User: What is the target?

Reply: An OmpA family protein from Paraburkholderia, possibly just one domain of it.

User: The binder is a nanobody, and both chains are numbered sequentially, without an antibody numbering scheme.

Target sequence: MKGIRQLHINGYTDRLGSDAYNQQLSLQRAQTVREYLRNHGVTLPITAQGYGKANPLAECPRKKRDELVQCLAPNRRVEIDFVRDQG

Starting nanobody: QVQLQESGGGLVQPGGSLRLSCAASGSISSIIAMGWYRQPPGKQREWVATILSNGTTYYADSVKGRFAISRDNAKNTVYLQMNDLKPEDTAVYYCNALSAVGISWGQGTQVTVSS

Here is the predicted structure of the unmutated complex.
């Protein structure tokens, strides 16, 4: 990867469940992605971190439980930050 | 859930070219990476190429310089352009996709390189 010196893999959850559960789940998601990338030719340094319910993409106010779980799906995600060399 | 459908396989002479396609459908907004694997006759499945969500590509050493992975986001399709094909490239080629919920696989497309 030209101009990229490392990857940060950031895991997230929705707001349902305890903070401790969400922290661990988000970390596990990030670690799974890291292992995939390492097995698929990525040789750059990779950090994996979990952030639990932080940085929601969807808030889904006033939803019933079954509609809420579906509405919050965008928050259950992993993001990849491509850290570039200084420009 | 992500569904994948490969196409473009066939019989080709050594030195020839083929382009494989992998169309993705379903929950495609969550895809982090897509790639190609192959399973030669009597051997284990081996990694070929990967494309990340930002377009960065990686290749196995055995195919570098001959194969190119690319993506058409409008069609949600990933391609594997295979040039200078050799008998050793004979295999069933599988597409895969990594998402937040795991890895999805296609059913495979046969590529046969024979003189």
């Amino acid at each position: 990867m030209k101009g990229i010196r490392q990857l940060h893999i950031n895991g997230y959850t929705d707001r349902l469940g305890s903070d401790a559960y969400n922290q661990q789940l988000s970390l596990q998601r990030a670690q799974t992605v890291r292992e995939y990338l390492r097995n698929h030719g990525v040789t750059l340094p990779i950090t994996a971190q979990g952030y639990g319910k932080a940085n929601p993409l969807a808030e889904c106010p006033r939803k019933k439980r079954d509609e809420l779980v579906q509405c919050l799906a965008p928050n259950r995600r992993v993001e990849i930050d491509f850290v570039r060399d200084q420009g | 859930q992500v569904q994948l459908q490969e196409s473009g396989g066939g019989l080709v002479q050594p030195g020839g070219s083929l382009r494989l396609s992998c169309a993705a459908s379903g929950s495609i907004s969550s895809i982090i990476a897509m790639g190609w694997y192959r399973q030669p006759p009597g051997k284990q499945r081996e990694w070929v190429a990967t494309i990340l969500s930002n377009g960065t590509t990686y290749y196995a050493d055995s195919v570098k310089g001959r194969f190119a992975i690319s993506r058409d986001n409008a069609k949600n399709t990933v391609y594997l352009q295979m040039n200078d094909l050799k008998p050793e490239d004979t295999a069933v080629y599988y597409c895969n996709a990594l998402s937040a919920v795991g890895i999805s696989w296609g059913q495979g497309t046969q590529v046969t390189v024979s003189s």

Where is the site?

Reply: It spans a helical face including the target's Val33 and Tyr36, loop residues Met1 and His40 to Val42, and strand residues including Val78, Ile80 and Phe82. All structures and outcomes here come from structure prediction, with no binding measured. Each variant is compared with the incumbent, the best design so far.

User: The starting nanobody has no reliable pose, so no contacts can be assigned to its Ile32 in CDR1 or Ala100 in CDR3. Would I32L with A100S be a gain or a loss for binding?

Reply: A predicted gain, and both carry forward. Leu32 rests on the target's Val33 and Val78, while Ser100 meets its Arg77 and hydrogen-bonds to the Val78 backbone. A greasy contact beside a polar anchor plausibly settles the pose, though neither substitution can be credited alone.

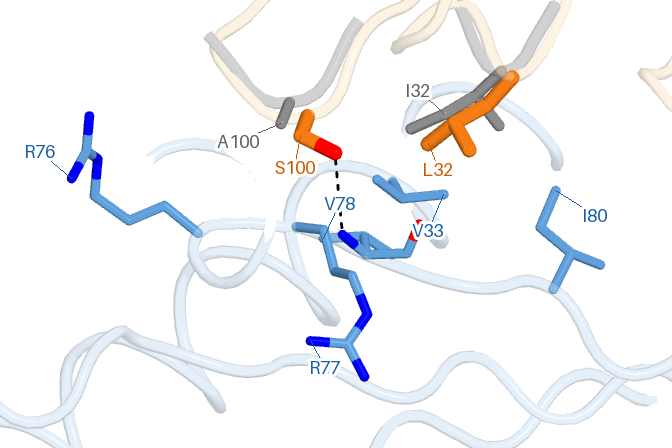
I32L and A100S near the target's Val33, Arg77 and Val78, with old side chains gray, new ones orange and target residues blue. Throughout, dashed lines are the polar contacts of just the one model drawn; the text counts only contacts that most of the models share.

User: The binder's Tyr58, in CDR2, lies against the target's Gly41 and Val42. Should Y58H bind worse than the incumbent?

Reply: No, it is predicted to bind better, and it is kept. His58 retains both contacts and adds a hydrogen bond to the Gly41 backbone. The smaller ring probably places a polar nitrogen where this loop can use it.

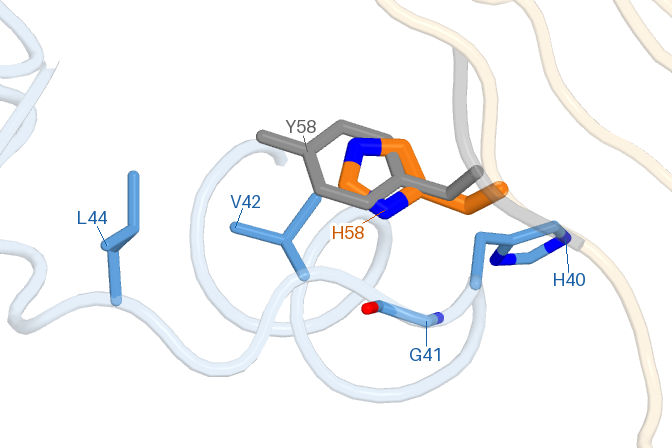
Y58H beside the target's His40, Gly41 and Val42.

User: Leu98, in CDR3, sits on the target's Val33 and Tyr36. Is L98F likely to make the binder stickier?

Reply: No, it is predicted to be far less sticky, and is dropped. No dependable pose remains. The rigid ring may not fit among its present neighbors in the binder.

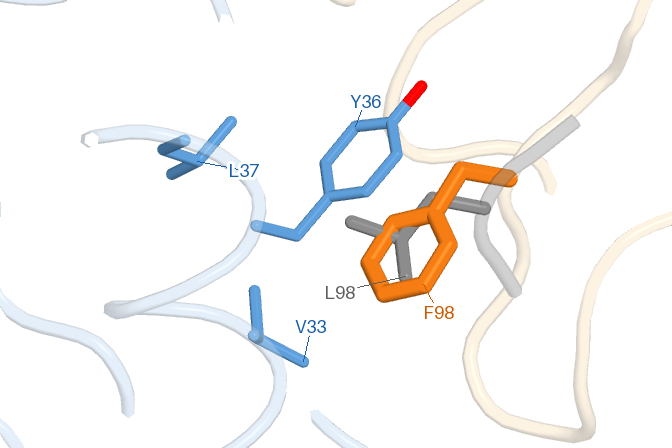
L98F with the target's Val33, Tyr36 and Leu37.

User: Predict the consequence of L98I, at that same contact with Val33 and Tyr36.

Reply: Probably no change in engagement, so Leu98 stays. Isoleucine touches the same pair, and the binder's Asn96 now also leans on Tyr36. A hydrophobic side chain of equal size seems to do the same job.

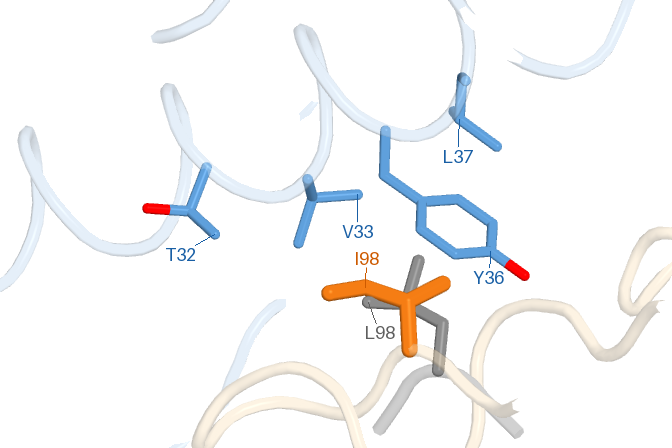
L98I with the target's Thr32, Val33 and Tyr36.

User: Asn96, also in CDR3, hydrogen-bonds to the target's Tyr36. How does N96R stack up against the incumbent?

Reply: Far behind it in the prediction, with no trustworthy pose, so Asn96 stays. Arginine is long and charged, and may be hard to accommodate where a compact polar group meets the tyrosine.

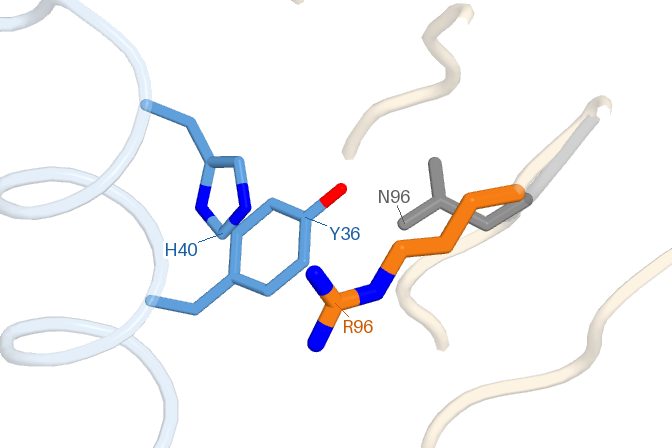
N96R near the target's Tyr36 and His40.

User: In CDR2, Thr50 touches the target's His40, and Leu52 its Val42 and Phe82. Val101 in CDR3 has no steady partner. Would T50P, L52I and V101P be a gain or a loss?

Reply: A large predicted loss, and all are discarded. The model no longer places the binder confidently. Proline restricts the backbone and removes its amide hydrogen, so either one could distort the binder, but the cause is not isolated.

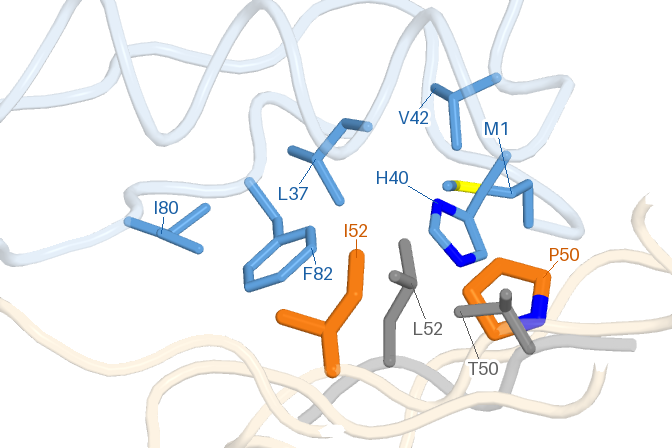
T50P and L52I near the target's His40, Val42 and Phe82.

User: Leu32 now covers the target's Val33, Val78 and Ile80, Asn54 in CDR2 meets its Phe82, and Leu98 its Val33 and Tyr36. Should L32S, N54R and L98S bind worse?

Reply: Yes, far worse by prediction, with no settled pose, and none is kept. Replacing two leucines with small polar serines probably strips away hydrophobic packing, and the arginine may add to the cost.

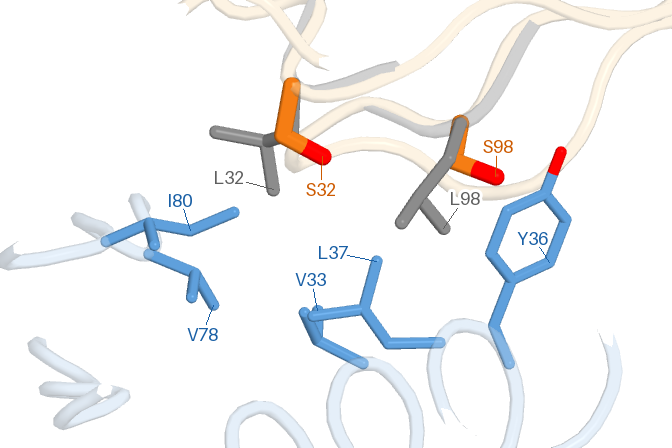
L32S and L98S, overlaid on the earlier pose, near the target's Val33, Tyr36, Val78 and Ile80.

User: Thr50 touches the target's His40, Asn96 bonds to its Tyr36, and Leu98 contacts its Val33 and Tyr36. Are T50L, N96M and L98F likely to make the binder stickier?

Reply: No, likely far less sticky, so the incumbent stands. The predicted pose is again uncertain. All three add bulk, and methionine is a poor substitute for asparagine's hydrogen bonding. Since L98F already loses the pose alone, this says little about the other two.

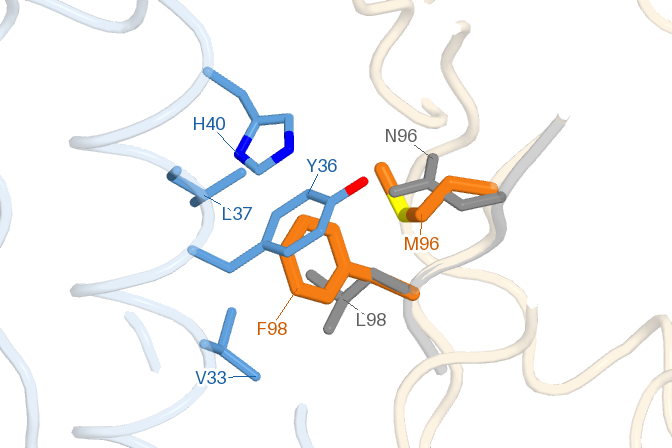
N96M and L98F, overlaid on the earlier pose, near the target's Val33, Tyr36 and His40.

User: Ser53 in CDR2 only grazes the target's Phe82, and Ile103 in CDR3 rests on its Tyr36. Predict the consequence of S53V with I103T.

Reply: Probably stronger engagement, and both join the incumbent. Val53 now sits properly against Phe82, while Thr103 keeps the Tyr36 contact. Valine's methyl groups should suit an aromatic surface better than a hydroxyl, although the threonine may contribute too.

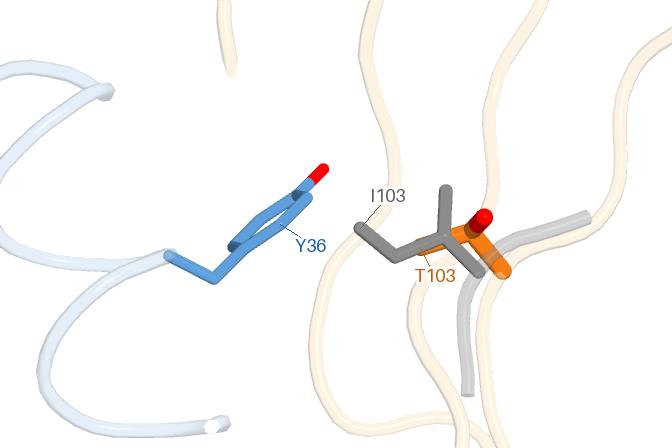
I103T beside the target's Tyr36.

User: The binder's Val53 and Asn54 both contact the target's Phe82. How does V53G with N54Y compare with the incumbent?

Reply: It is predicted to fall far behind, and is set aside. Gly53 hardly reaches Phe82, though Tyr54 contacts it and the binder's Leu52 picks up the target's Leu37. Lost valine packing, a looser loop or the bulky tyrosine could each be responsible.

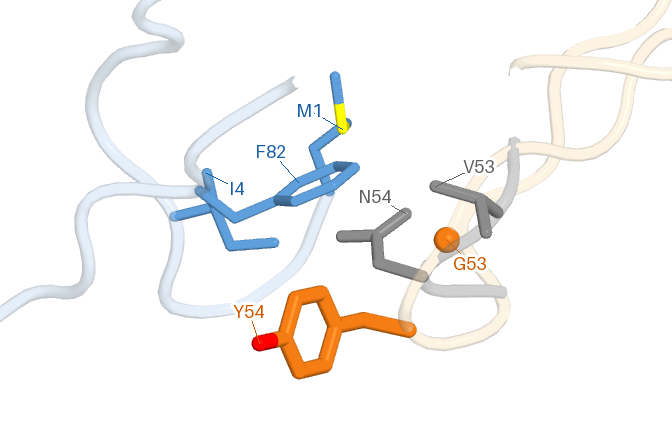
V53G and N54Y near the target's Met1, Ile4 and Phe82.

User: Would V53H, changing only that valine on Phe82, be a gain or a loss?

Reply: A predicted loss, so Val53 remains. His53 reaches the target's Ile80 as well as Phe82, but wider contact need not be better contact. A polar ring probably suits this hydrophobic patch less well than valine.

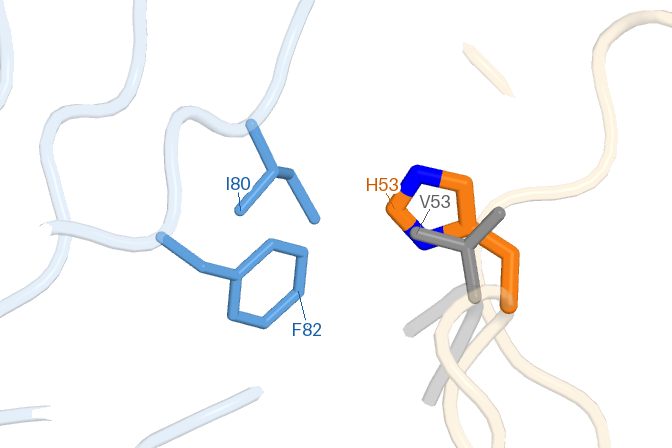
V53H with the target's Ile80 and Phe82.

User: Thr56, in CDR2, touches the target's Met1. Should T56S bind worse than the incumbent?

Reply: No, it is expected to bind better, and it carries forward. Ser56 still touches Met1, while the binder's Ala33 gains contact with the target's Tyr36, and its Leu52 with the target's Leu37. Removing a methyl group may let the binder settle closer to the helix.

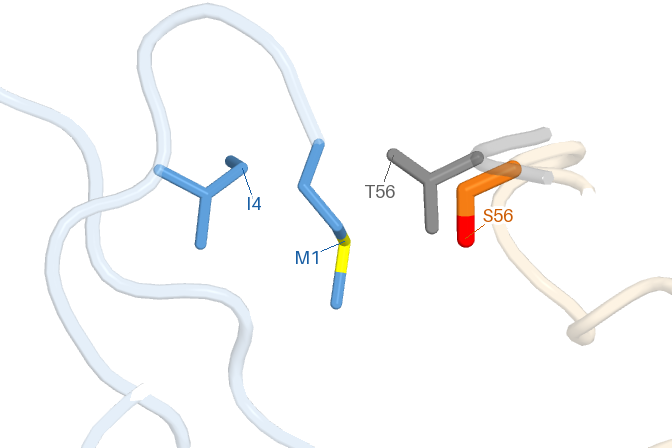
T56S near the target's Met1 and Ile4.

User: Leu32 spans the target's Val33, Val78 and Ile80. Is L32V likely to make the binder stickier?

Reply: No, likely far less sticky, and leucine stays. In the model, valine retains only Ile80. It is just as clearly nonpolar, but appears too short to bridge helix and strand.

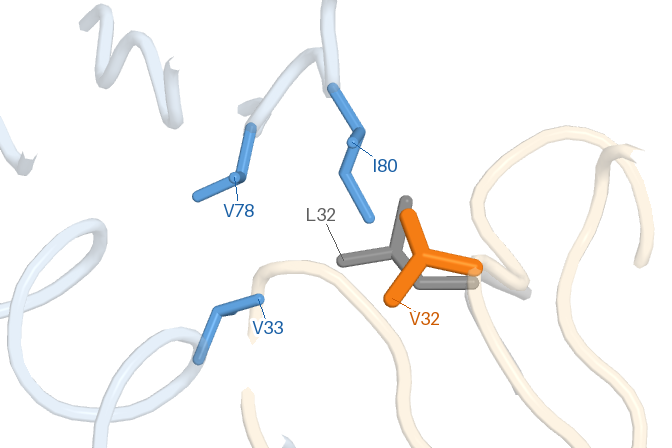
L32V with the target's Val33, Val78 and Ile80.

User: Thr50 meets the target's His40. His58 touches its Gly41 and Val42, and Ser100 its Arg77 and Val78, each with a hydrogen bond to the backbone. Predict the consequence of T50S, H58Y and S100G.

Reply: Probably weaker engagement, so none is adopted. Ser50 and Gly100 only brush the target. Tyr58 adds Met1 to its contacts, but both backbone hydrogen bonds disappear. Thinner packing and lost bonds plausibly share the blame.

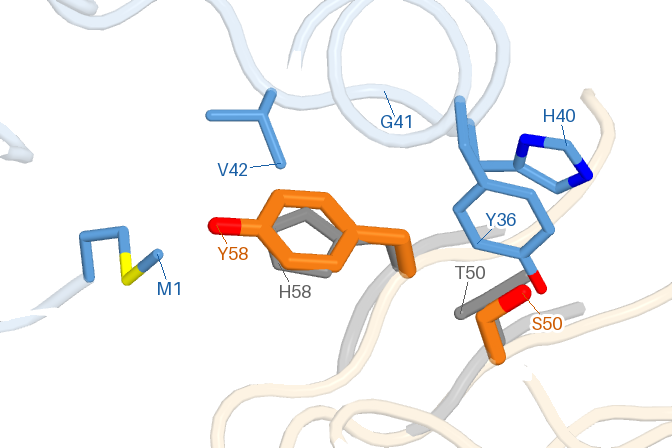
T50S and H58Y near the target's Met1, His40, Gly41 and Val42.

User: In CDR3, Asn96 bonds to the target's Tyr36, Leu98 lies on its Val33 and Tyr36, and Val101 has no steady contact. How do N96H, L98F and V101G stack up?

Reply: Ahead in the prediction, and all three enter the incumbent. His96 both bonds to and presses against Tyr36, and Phe98 extends to the target's Thr32. Gly101 has no steady partner either, and Ser100 gives up its backbone bond. Because L98F alone loses the pose, the ring seems to depend on its neighbors: histidine may reshape the packing, or glycine may let the loop adjust.

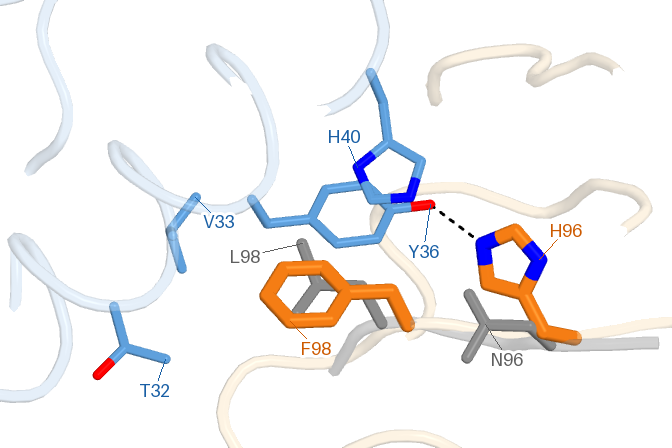
N96H and L98F with the target's Thr32, Val33 and Tyr36.

User: The binder's Ala33, in CDR1, touches the target's Tyr36, and Phe98 covers the target's Thr32, Val33 and Tyr36. Would A33V with F98L be a gain or a loss?

Reply: A large predicted loss, and neither is kept. The new valine still meets Tyr36, but Leu98 misses Thr32, and Ser100 leaves the target's Val78. Meanwhile the binder's Trp47 gains the target's Gly41, and Leu52 gains Val42 and Phe82. This suggests a shifted pose, perhaps from crowding by valine or removal of the ring.

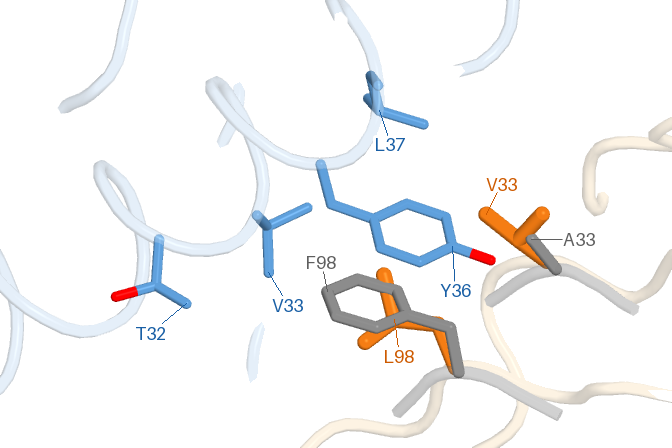
A33V and F98L near the target's Thr32, Val33 and Tyr36.

User: Ala33 rests on the target's Tyr36, while His58 touches its Gly41 and Val42 and bonds to the Gly41 backbone. Should A33P with H58Y bind worse?

Reply: Yes, far worse by prediction, with no reliable pose, so the incumbent holds. Tyrosine is already the less favored residue at 58, but earlier designs keep a pose with it, so strain from proline may also matter.

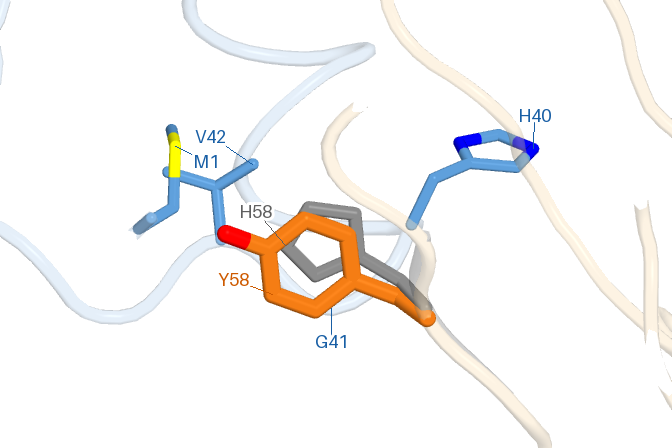
H58Y, overlaid on the earlier pose, near the target's Met1, Gly41 and Val42.

User: Leu32 currently contacts the target's Val33 and Ile80, and Asn54 its Phe82. Are L32F and N54Y likely to make the binder stickier?

Reply: No, they are predicted to make it far less sticky, and both are dropped. Phe32 adds the target's Val78 and Tyr54 stays on Phe82, but Val53 loses Phe82 and Ser56 loses Met1. The larger rings may push CDR2 out of place. N54Y appears in both variants of this kind with large losses, here and with V53G, but never alone.

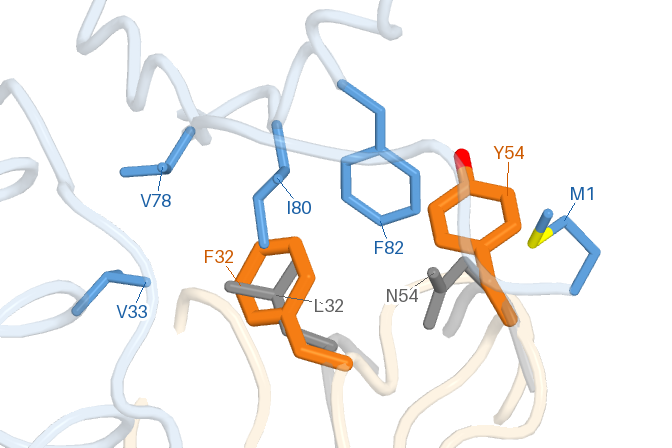
L32F and N54Y near the target's Val33, Val78, Ile80 and Phe82.

User: Which design is best overall?

Reply: The one carrying I32L, S53V, T56S, Y58H, N96H, L98F, A100S, V101G and I103T. It is predicted to bind far better than the start, with a confidently modelled interface.

Its sequence: QVQLQESGGGLVQPGGSLRLSCAASGSISSILAMGWYRQPPGKQREWVATILVNGSTHYADSVKGRFAISRDNAKNTVYLQMNDLKPEDTAVYYCHAFSSGGTSWGQGTQVTVSS

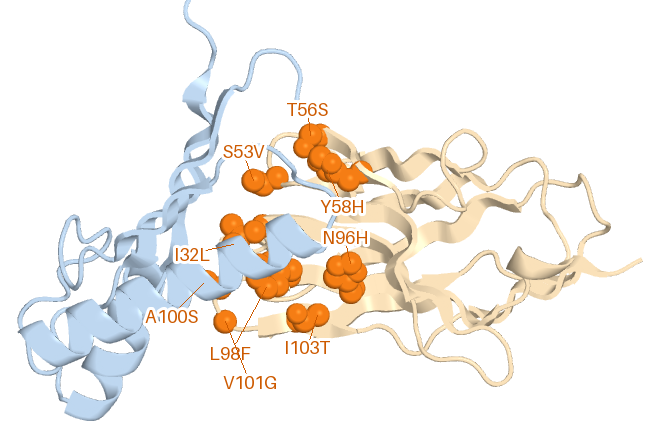
The whole final complex, with the target pale blue, the binder pale orange and side chains that differ from the start as orange spheres.

User: What does this target want from a binder?

Reply: The predictions favor closely sized hydrophobic side chains with a few well-placed hydrogen bonds. Leucine at binder position 32 bridges the target's Val33 and Ile80. Around the target's Tyr36, they favor a small Ala33, a hydrogen-bonding His96 and a hydrophobic residue at 98, where phenylalanine is favored only in the company of His96 and Gly101.

At the target's loop, His58 bonds to the Gly41 backbone, while framework Tyr37 bonds to His40, with the binder's Trp47 and Thr50 alongside. Compact Val53 and Asn54 cover the target's Phe82, Leu52 meets its Leu37, Ser56 its Met1, and Ser100 its Val78.

The predictions disfavor valine at 32, histidine at 53, tyrosine at 58 and arginine at 96. With less certainty, since these come only in combinations, they also disfavor prolines, tyrosine at 54 and serines in place of the hydrophobic anchors.